# Fitting an antibody to a DUF3889 protein

The surface this antibody covers runs along one face of a helix, through the loop that follows, and onto neighboring strands, mixing nonpolar side chains with charged ones. It belongs to a DUF3889 domain-containing protein from Paenibacillaceae. All structures and binding outcomes here are computed, and none has been checked by experiment.

Target sequence: MLWICCLSILASTAFARHPEPEPSYAKWGNMAVQETMKRYGFPIIDYLHVGRTYISARKAEEKFKLWLRKPDGKEFGVYVTIRFDPVTDRVETIGFEETNR

Starting antibody Fv: VH: DVQLQESGPSLVKPSQTLSLTCSVTGDSISSKAWSWIRKFPGNRLEYMGFVLKSGLALYNPSLKSRISITRDTSKNQYYLDLNSVTTEDTATYYCANIDLDYWGQGTLVTVSA VL: DIVLTQSPATLSVTPGNSVSLSCRASQSVRNVLHWYQQKSHESPRLLIKYASILQSGIPSRFSGSGSGTDFTLSINSVETEDFGMYFCQQGSSFPLTFGGGTKLEIK

Predicted starting complex, target first:
């Protein structure tokens, strides 16, 4: 009786959640989100990891597209480009490019 | 209309992990971003963090590495895990959308020995 | 973190009178300041977004003003259903923060 209750509780807990793993680019995504909120002050409503590009052995870019909602309800996109040294992970620049999409 | 409903234990012992579920109806959680907020005794509200459509989560630094916000899109649910709780984590916990205009009803969680 | 200071902590008013609730930010939040009402045993209800934009379904006796660091929620001719807690919230910087609240109560 108690063992069956414990197994039911454990089985229920084990199947209650199947969380998605954190994306491998999460560190850079978190930075992109925080810097965009700081710059614009609008809620970020959507997010896309565009990808990483290697410019040279010591220069890489992580690029994200974020969607923001303005006070009038209209949405716009911002490309956020983080340029960094892929050997040290030291950030050099963070660039923003607005888009209507 | 979007509806959110918190569920989980009402009593958690110190040092344990507080685990809550938000069930969402009327929208797909994979198409939106979602938040957790808590209200302490004495009416102090604290924004805990959010999870975006991509699964990227951002947390209030006050919670450091104790917090995890995750989701299961197949169940249309997202989750709060807060580990190593103390009596100071006693609060009413709310799930909400990222715009904070749709809120769940809230669930009181008491942390007590 | 951006600290929001609401005053007064408690405001006693006779129904029919008008009131103003204050929210002051520790640094500029531009216009990214929102107002919520929370009655006993209810979830927060959004009243005003972006300092002054009245939300759908909210009575016109509610209005908001201010920018930068100083914000005001005004209620013309307070009704009995208006009593409860009022919170301001900034969305300019993460983490998002709330004010300590103003309790609006019957005099």
């Amino acid at each position: 009786m108690l063992w069956i209750c414990c197994l039911s509780i454990l089985a229920s807990t084990a199947f209650a959640r199947h969380p998605e793993p954190e994306p491998s680019y999460a560190k850079w995504g978190n930075m992109a989100v925080q810097e965009t909120m700081k710059r614009y002050g609008f809620p970020i409503i959507d997010y896309l990891h565009v990808g990483r590009t290697y410019i040279s052995a010591r220069k890489a870019e992580e690029k994200f597209k974020l969607w923001l909602r303005k006070p009038d309800g209209k949405e716009f996109g911002v490309y956020v480009t983080i340029r960094f040294d892929p050997v040290t992970d030291r950030v050099e620049t963070i660039g923003f490019e607005e888009t209507n999409r | 209309d979007v509806q959110l409903q918190e569920s989980g234990p009402s009593l958690v012992k110190p040092s344990q992990t507080l685990s809550l579920t938000c069930s969402v109806t009327g929208d797909s959680i994979s198409s939106k971003a979602w938040s957790w907020i808590r209200k302490f005794p004495g009416n102090r509200l604290e924004y805990m963090g959010f999870v975006l459509k991509s699964g990227l989560a951002l947390y209030n630094p006050s919670l450091k590495s104790r917090i995890s916000i995750t989701r299961d899109t197949s169940k249309n649910q997202y989750y709060l895990d807060l580990n190593s709780v103390t009596t100071e984590d006693t609060a009413t916990y709310y799930c909400a959308n990222i715009d904070l205009d749709y809120w769940g009803q809230g669930t009181l969680v008491t942390v007590s020995a | 973190d951006i600290v929001l200071t609401q005053s007064p902590a408690t405001l006693s008013v006779t129904p029919g009178n008008s009131v103003s609730l204050s929210c002051r930010a520790s640094q500029s939040v531009r216009n990214v300041l929102h107002w919520y009402q929370q009655k006993s045993h209810e979830s927060p209800r959004l009243l005003i977004k972006y300092a002054s934009i009245l939300q759908s379904g909210i009575p016109s006796r509610f209005s908001g003003s201010g920018s930068g660091t100083d914000f005001t929620l005004s209620i013309n001719s307070v009704e009995t259903e208006d009593f409860g807690m009022y919170f301001c919230q900034q969305g300019s910087s993460f983490p998002l923060t709330f004010g300590g609240g103003t309790k609006l109560e019957i005099k």

Numbering is sequential along each chain. Antibody residues are marked VH or VL, and unmarked residues belong to the target. Each variant is compared with the template, the best design so far.

## The helix and its adjoining loop

Q: VH Leu58 rests on Asn30 and Gln34, VL Phe94 grazes Met37, and VH Gly55 has no steady partner. What comes of changing VH glycine 55 to threonine, VH leucine 58 to arginine and VL phenylalanine 94 to tyrosine?

A: The variant is predicted to weaken binding and is dropped. It yields no trustworthy bound structure, so its contacts are unknown and no one substitution can be blamed.

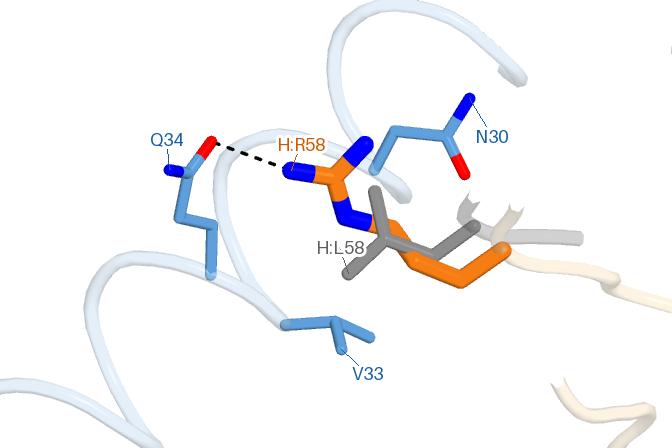
VH leucine 58 to arginine near Asn30, Val33 and Gln34, with the old side chain gray, the new one orange and target residues blue. Only one of the repeated predictions is pictured each time, with dashes for its possible hydrogen bonds; only those that persist from model to model count as bonds in the text.

Q: VL Val32, in CDR-L1, sits against Gly41 just past the helix. How does VL valine 32 to leucine fare?

A: The calculation disfavors it, and valine stays. Again the binding arrangement is uncertain. Glycine has no side chain, so a partner approaches the backbone closely, and leucine may be too long for the space.

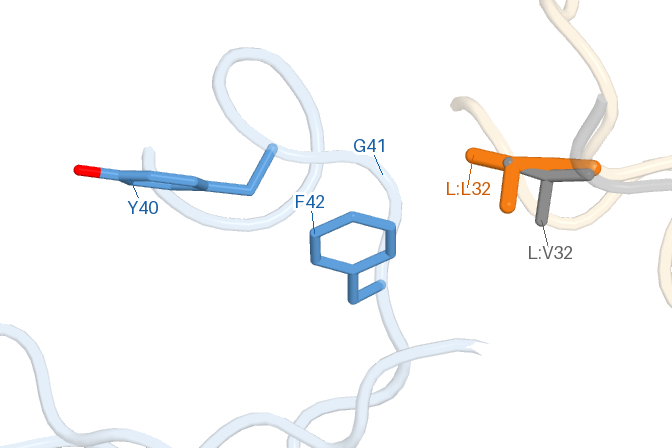
VL valine 32 to leucine beside Tyr40, Gly41 and Phe42.

Q: In CDR-H3, VH Ile98 brushes Ile44 and Ile45. What about VH isoleucine 98 to leucine?

A: It is predicted to be tolerated, with no real change, and the template stands. Leucine skims Pro43 and Ile44, apparently trading one light nonpolar contact for another.

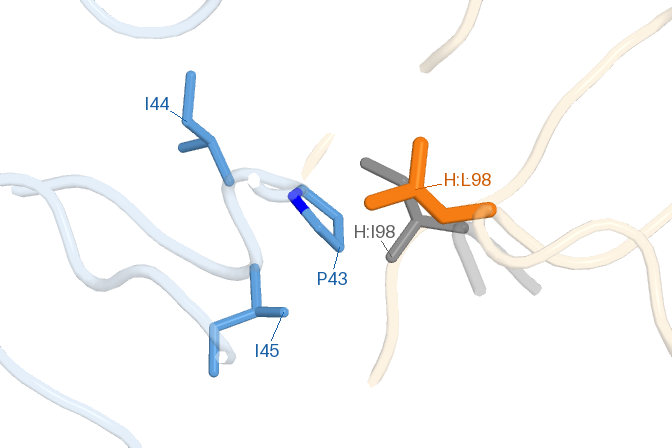
VH isoleucine 98 to leucine near Pro43, Ile44 and Ile45.

Q: VL Ser92, in CDR-L3, only just reaches Met37 and Lys38. What does VL serine 92 to leucine do?

A: It is predicted to strengthen binding greatly and becomes the template. Leucine lies against Lys38, their backbones form a hydrogen bond, and VL Phe94 settles onto Gln34. Lysine's charge sits at the end of a hydrocarbon stem, which leucine probably covers better than a small, polar serine can.

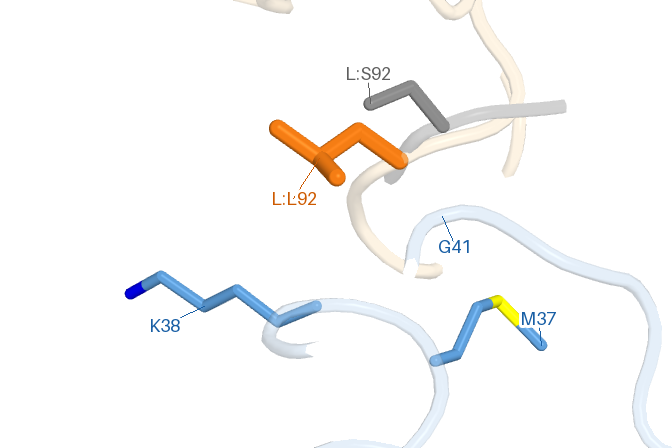
VL serine 92 to leucine with Met37, Lys38 and Gly41.

## The strands and charged residues

Q: VH Lys53, in CDR-H2, leans on Asp46. Does VH lysine 53 to arginine matter?

A: Predicted binding is essentially unchanged, so lysine stays. Arginine keeps the contact and makes a salt bridge with Asp46, while VL Phe94 loses its packing on Gln34. Either long, positive side chain seems to suit this acidic spot.

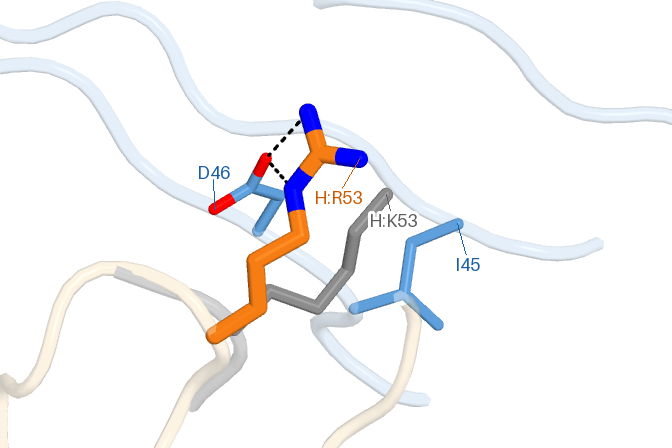
VH lysine 53 to arginine beside Ile45 and Asp46.

Q: VH Lys53 contacts Asp46, VH Asp99 packs and pairs charges with Arg69, and VL Ser93 has no steady partner. What if VH lysine 53 to arginine comes with VH aspartate 99 to glutamate and VL serine 93 to aspartate?

A: The combination is predicted to stabilize the complex, and all three enter the template. VH Arg53 forms a salt bridge with Asp46, VH Glu99 keeps the one with Arg69 while reaching Pro43, and VL Asp93 adds one with Lys38. Elsewhere, VH Leu20 gains a backbone hydrogen bond to Arg17 and VL Ile53 meets Pro71, though VL Phe94 eases off Gln34. Arginine alone made no difference, which suggests the acidic substitutions contribute, but their shares cannot be separated.

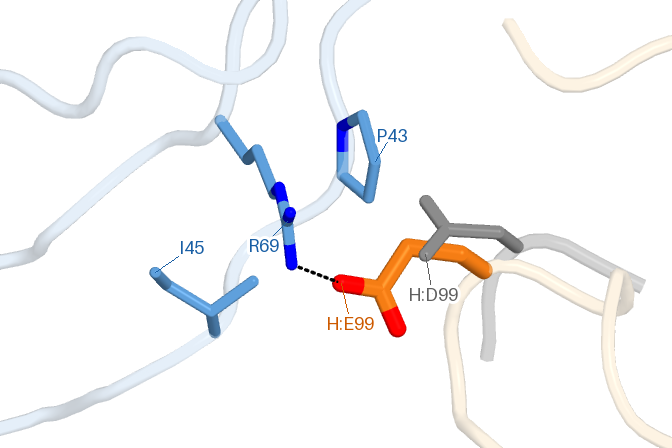
VH aspartate 99 to glutamate with Pro43, Ile45 and Arg69.

Q: VH Leu52 nestles against Ile44 and Tyr47, VH Gly55 brushes Glu20, and VL Leu96 grazes Met37. What follows from VH leucine 52 to glutamine, VH glycine 55 to isoleucine and VL leucine 96 to arginine?

A: The set is predicted to be severely damaging and is discarded. VH Gln52 contacts Asp46 and Tyr47 and hydrogen bonds to their backbone, but gives up Ile44. VH Ile55 finds no stable partner, VL Arg96 skims Pro43, and VH Lys32 ends up near the like-charged Arg69. Lost nonpolar packing and repulsion could both outweigh the new hydrogen bonds.

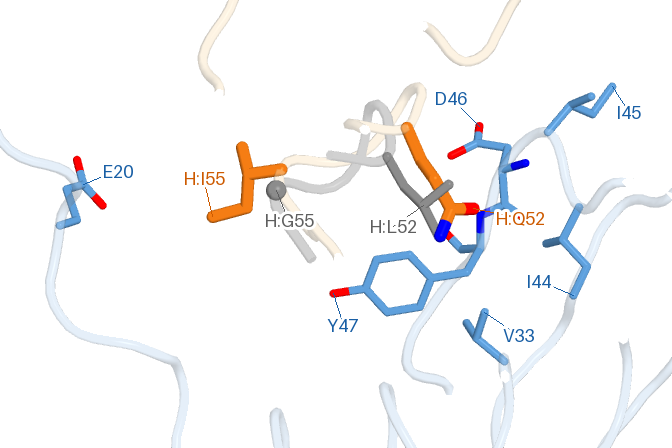
VH leucine 52 to glutamine and VH glycine 55 to isoleucine, with Glu20, Ile44, Asp46 and Tyr47.

Q: VH Ile98 still lightly touches Ile44 and Ile45. How does VH isoleucine 98 to proline compare?

A: By the model, this variant is less likely to bind, so isoleucine remains. Proline brushes Pro43 and Ile44 much as leucine did, and VH Glu99 even gains packing on Arg69. The contacts do not explain the decline; proline may constrain the CDR-H3 backbone awkwardly.

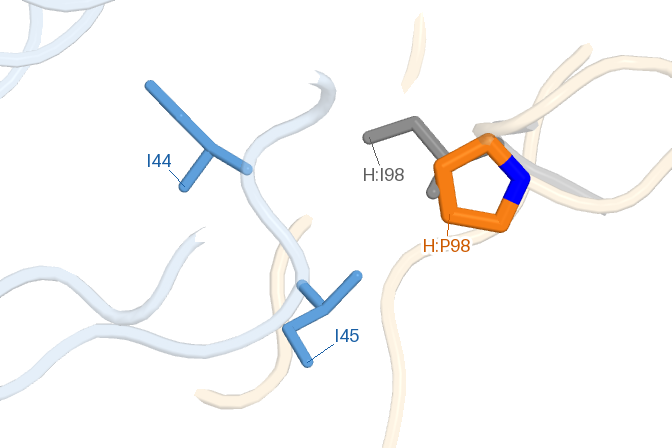
VH isoleucine 98 to proline near Ile44 and Ile45.

Q: VH Arg53 lies against Asp46 and pairs with its charge. What happens on going back, VH arginine 53 to lysine?

A: The calculation has no clear preference, and arginine is kept. Lysine touches Asp46 without the salt bridge, and VH Ser54 gains a backbone hydrogen bond there, while contacts with Arg17, Pro19 and Pro71 fall away. Arginine itself thus appears inessential to the earlier gain.

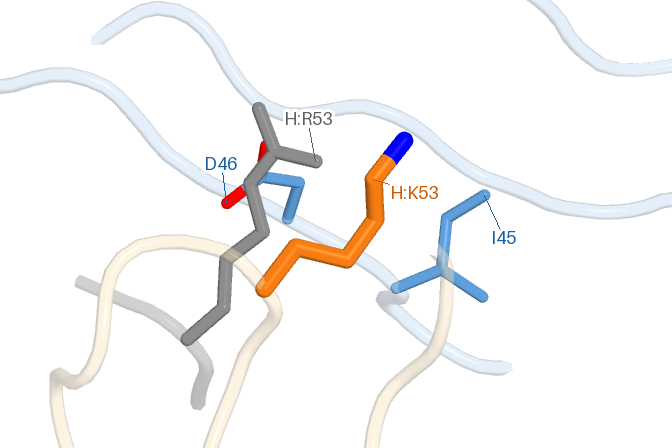
VH arginine 53 to lysine beside Ile45 and Asp46.

## Along the helix

Q: VL Leu92 packs against Lys38, VL Asp93 pairs with its charge, and VH Lys32 has no steady contact. What is the effect of VH lysine 32 to arginine, VL leucine 92 to serine and VL aspartate 93 to serine?

A: Together they are predicted to destabilize the complex and are not kept. The serines make only glancing contact with the helix, VH Arg32 sits near the positive Arg69, and VH Thr70 leaves Pro19. Releasing Lys38 is a likely cause, given leucine's earlier effect, though repulsion may add to it.

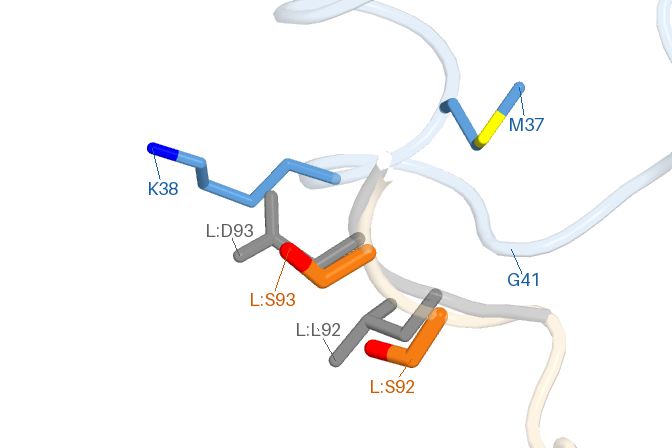
VL leucine 92 to serine and VL aspartate 93 to serine, with Met37, Lys38 and Gly41.

Q: VL Arg30 hydrogen bonds to the backbone of Lys38 and Arg39, VL Leu92 covers Lys38, and VH Ala57 brushes Asn30. Where do VH alanine 57 to glycine, VL arginine 30 to valine and VL leucine 92 to valine lead?

A: Binding is predicted to weaken sharply, and the template stands. VH Gly57 still brushes Asn30, but VL Val30 has no steady contact and VL Val92 scarcely reaches Met37 and Lys38. VL Tyr50 also loses its hydrogen bond to the Gly41 backbone. Arginine suits the exposed carbonyls at a helix's end, whereas valine's side chain cannot hydrogen bond. Shortening both VL residues plausibly loosens this whole region.

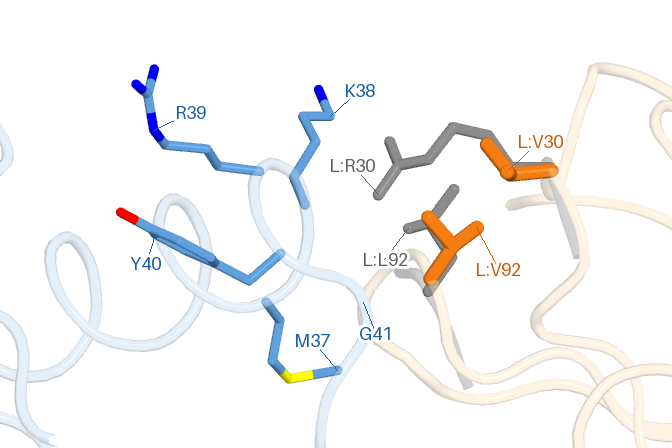
VL leucine 92 to valine and VL arginine 30 to valine, with Met37, Lys38, Arg39 and Gly41.

Q: VH Leu56, in CDR-H2, contacts Gly29 on the helix and Tyr47 on a strand. What does VH leucine 56 to phenylalanine bring?

A: It is predicted to be advantageous and joins the template. The ring keeps both partners and extends over Asn30 and Val33, probably because a broad, flat side chain fits the space that Gly29 leaves open. VH Leu52 also gains packing on Ile45 and Asp46. The improvement comes despite VH Arg53 nearing Arg69, VH Ser54 losing its packing on Tyr47, and VL Ile53 leaving Pro71.

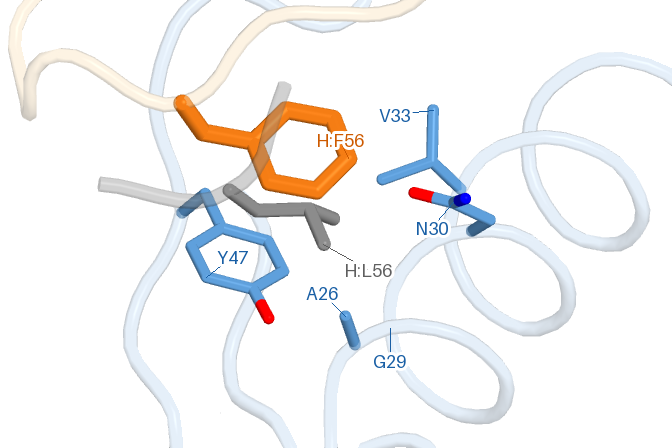
VH leucine 56 to phenylalanine among Gly29, Asn30, Val33 and Tyr47.

Q: VL Leu96 makes only passing contact with Met37. How is VL leucine 96 to proline received?

A: Predicted binding holds about level, and leucine is retained. Proline has no steady target contact, suggesting that the touch on Met37 contributes little.

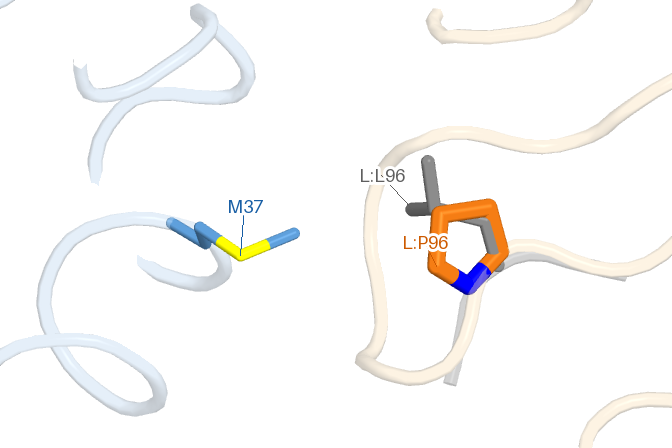
VL leucine 96 to proline near Met37.

## The Gly41 loop and the VH loops

Q: VL Val32 presents a nonpolar face to Gly41. What happens with VL valine 32 to glutamate?

A: The calculation strongly disfavors it, and valine stays. Glutamate still meets Gly41, but VL Arg30 loses its hydrogen bond to the Arg39 backbone and VL Tyr50 comes off Phe42. The longer side chain may displace its neighbors, with an unpaired charge adding to the cost.

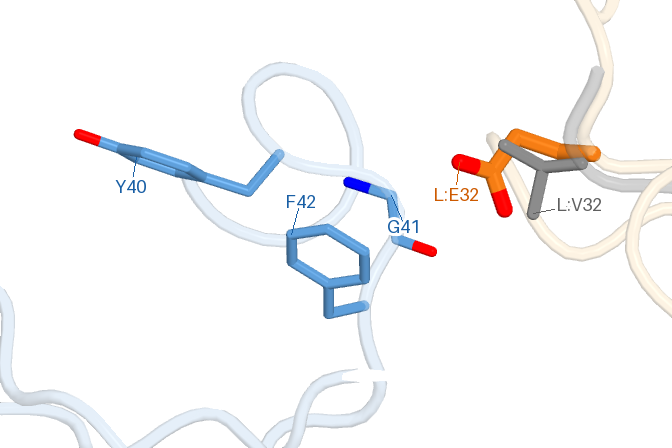
VL valine 32 to glutamate beside Tyr40, Gly41 and Phe42.

Q: VH Ile29, in CDR-H1, has no steady contact with the target. Does VH isoleucine 29 to valine register?

A: It is predicted to be neutral and is not carried forward. Valine makes no steady contact either, as expected for a small trim away from the interface.

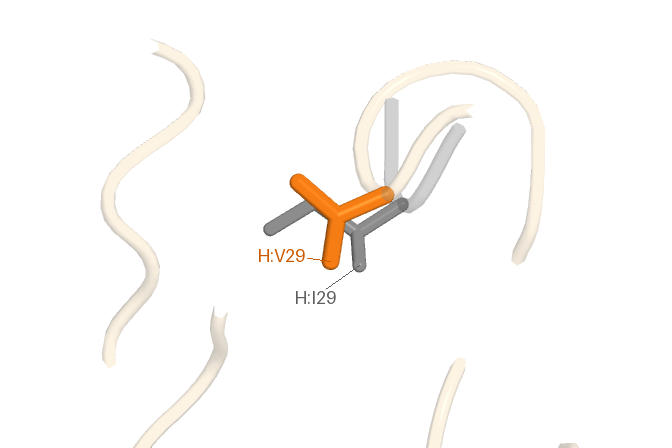
VH isoleucine 29 to valine, with no target residue close enough to draw.

Q: At the contact between VL Val32 and Gly41, what about VL valine 32 to glutamine?

A: This variant is less likely to bind, by the model, and is set aside. Glutamine touches Gly41, but VL Tyr50 again loses Phe42. Nonpolar, charged and neutral polar replacements all fall short here, and all are longer than valine, which points to size as the shared problem.

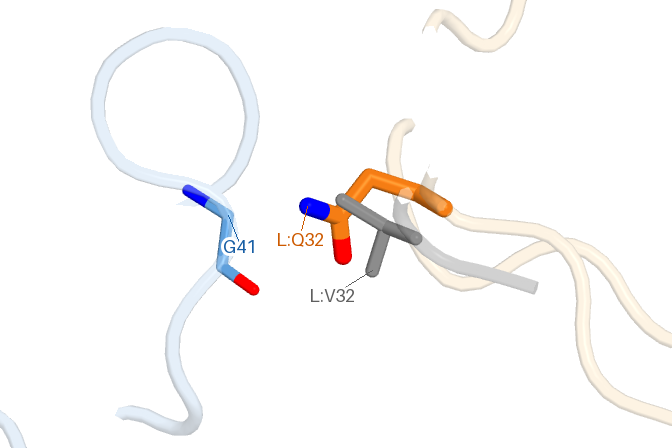
VL valine 32 to glutamine next to Gly41.

Q: VH Arg53 now packs along Ile45 and Asp46, hydrogen bonds backbone to backbone with Ile45, and forms salt bridges with Asp46 and Glu75, close to Arg69. VH Leu58 rests on Asn30 and Gln34, and VL Gly91 grazes Met37. What results from VH arginine 53 to tyrosine, VH leucine 58 to tyrosine and VL glycine 91 to proline?

A: The trio is predicted to destabilize the complex severely and is rejected. VH Tyr53 has no steady partner, VH Tyr58 only brushes Gln34, and VL Pro91 still grazes Met37. VL Asp93 gains packing on Lys38, while VH Thr70 leaves Arg17. Losing the positive residue beside the acidic pair is a plausible cause, but no substitution is isolated.

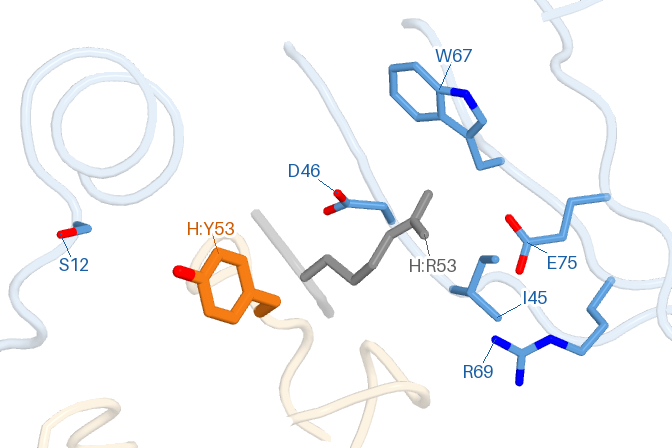
VH arginine 53 to tyrosine with Ile45, Asp46, Arg69 and Glu75.

## The whole interface

The best design carries VH lysine 53 to arginine, VH leucine 56 to phenylalanine, VH aspartate 99 to glutamate, VL serine 92 to leucine and VL serine 93 to aspartate. Its interface is modelled with confidence, and it is predicted to bind far better than the starting antibody.

Final sequence: VH: DVQLQESGPSLVKPSQTLSLTCSVTGDSISSKAWSWIRKFPGNRLEYMGFVLRSGFALYNPSLKSRISITRDTSKNQYYLDLNSVTTEDTATYYCANIELDYWGQGTLVTVSA VL: DIVLTQSPATLSVTPGNSVSLSCRASQSVRNVLHWYQQKSHESPRLLIKYASILQSGIPSRFSGSGSGTDFTLSINSVETEDFGMYFCQQGLDFPLTFGGGTKLEIK

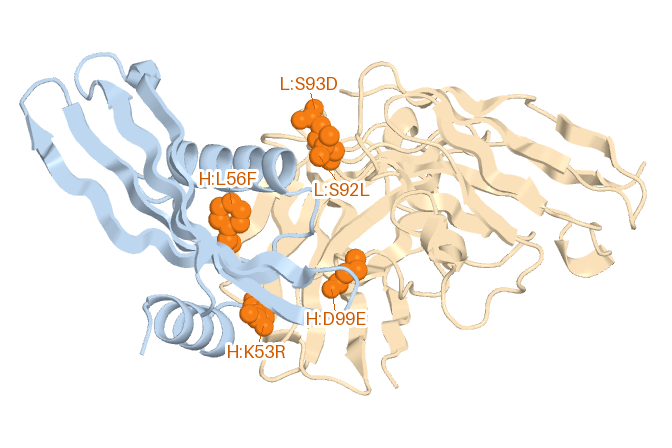
The final complex, with the target pale blue, the antibody pale orange and side chains that differ from the start as orange spheres.

Q: What does this target want from a binder?

A: The predictions most clearly favor nonpolar cover along the helix: leucine at VL 92 against Lys38, and phenylalanine at VH 56 across Gly29, Asn30, Val33 and Tyr47. VH Leu52, VH Leu58 and VL Phe94 extend that packing, though none is tested alone.

They also favor matched charges, on evidence largely from combined substitutions: arginine or lysine at VH 53 by Asp46, and acidic residues at VH 99 and VL 93 facing Arg69 and Lys38. VL Arg30 and VL Tyr50 hydrogen bond to the backbone around the helix's end, and the VH framework, including VH Asp81, holds Arg17.

The calculations argue against side chains longer than valine at VL 32 and against proline at VH 98. More tentatively, they discourage a polar residue at VH 52, shortening VL Arg30, or giving up the positive charge at VH 53.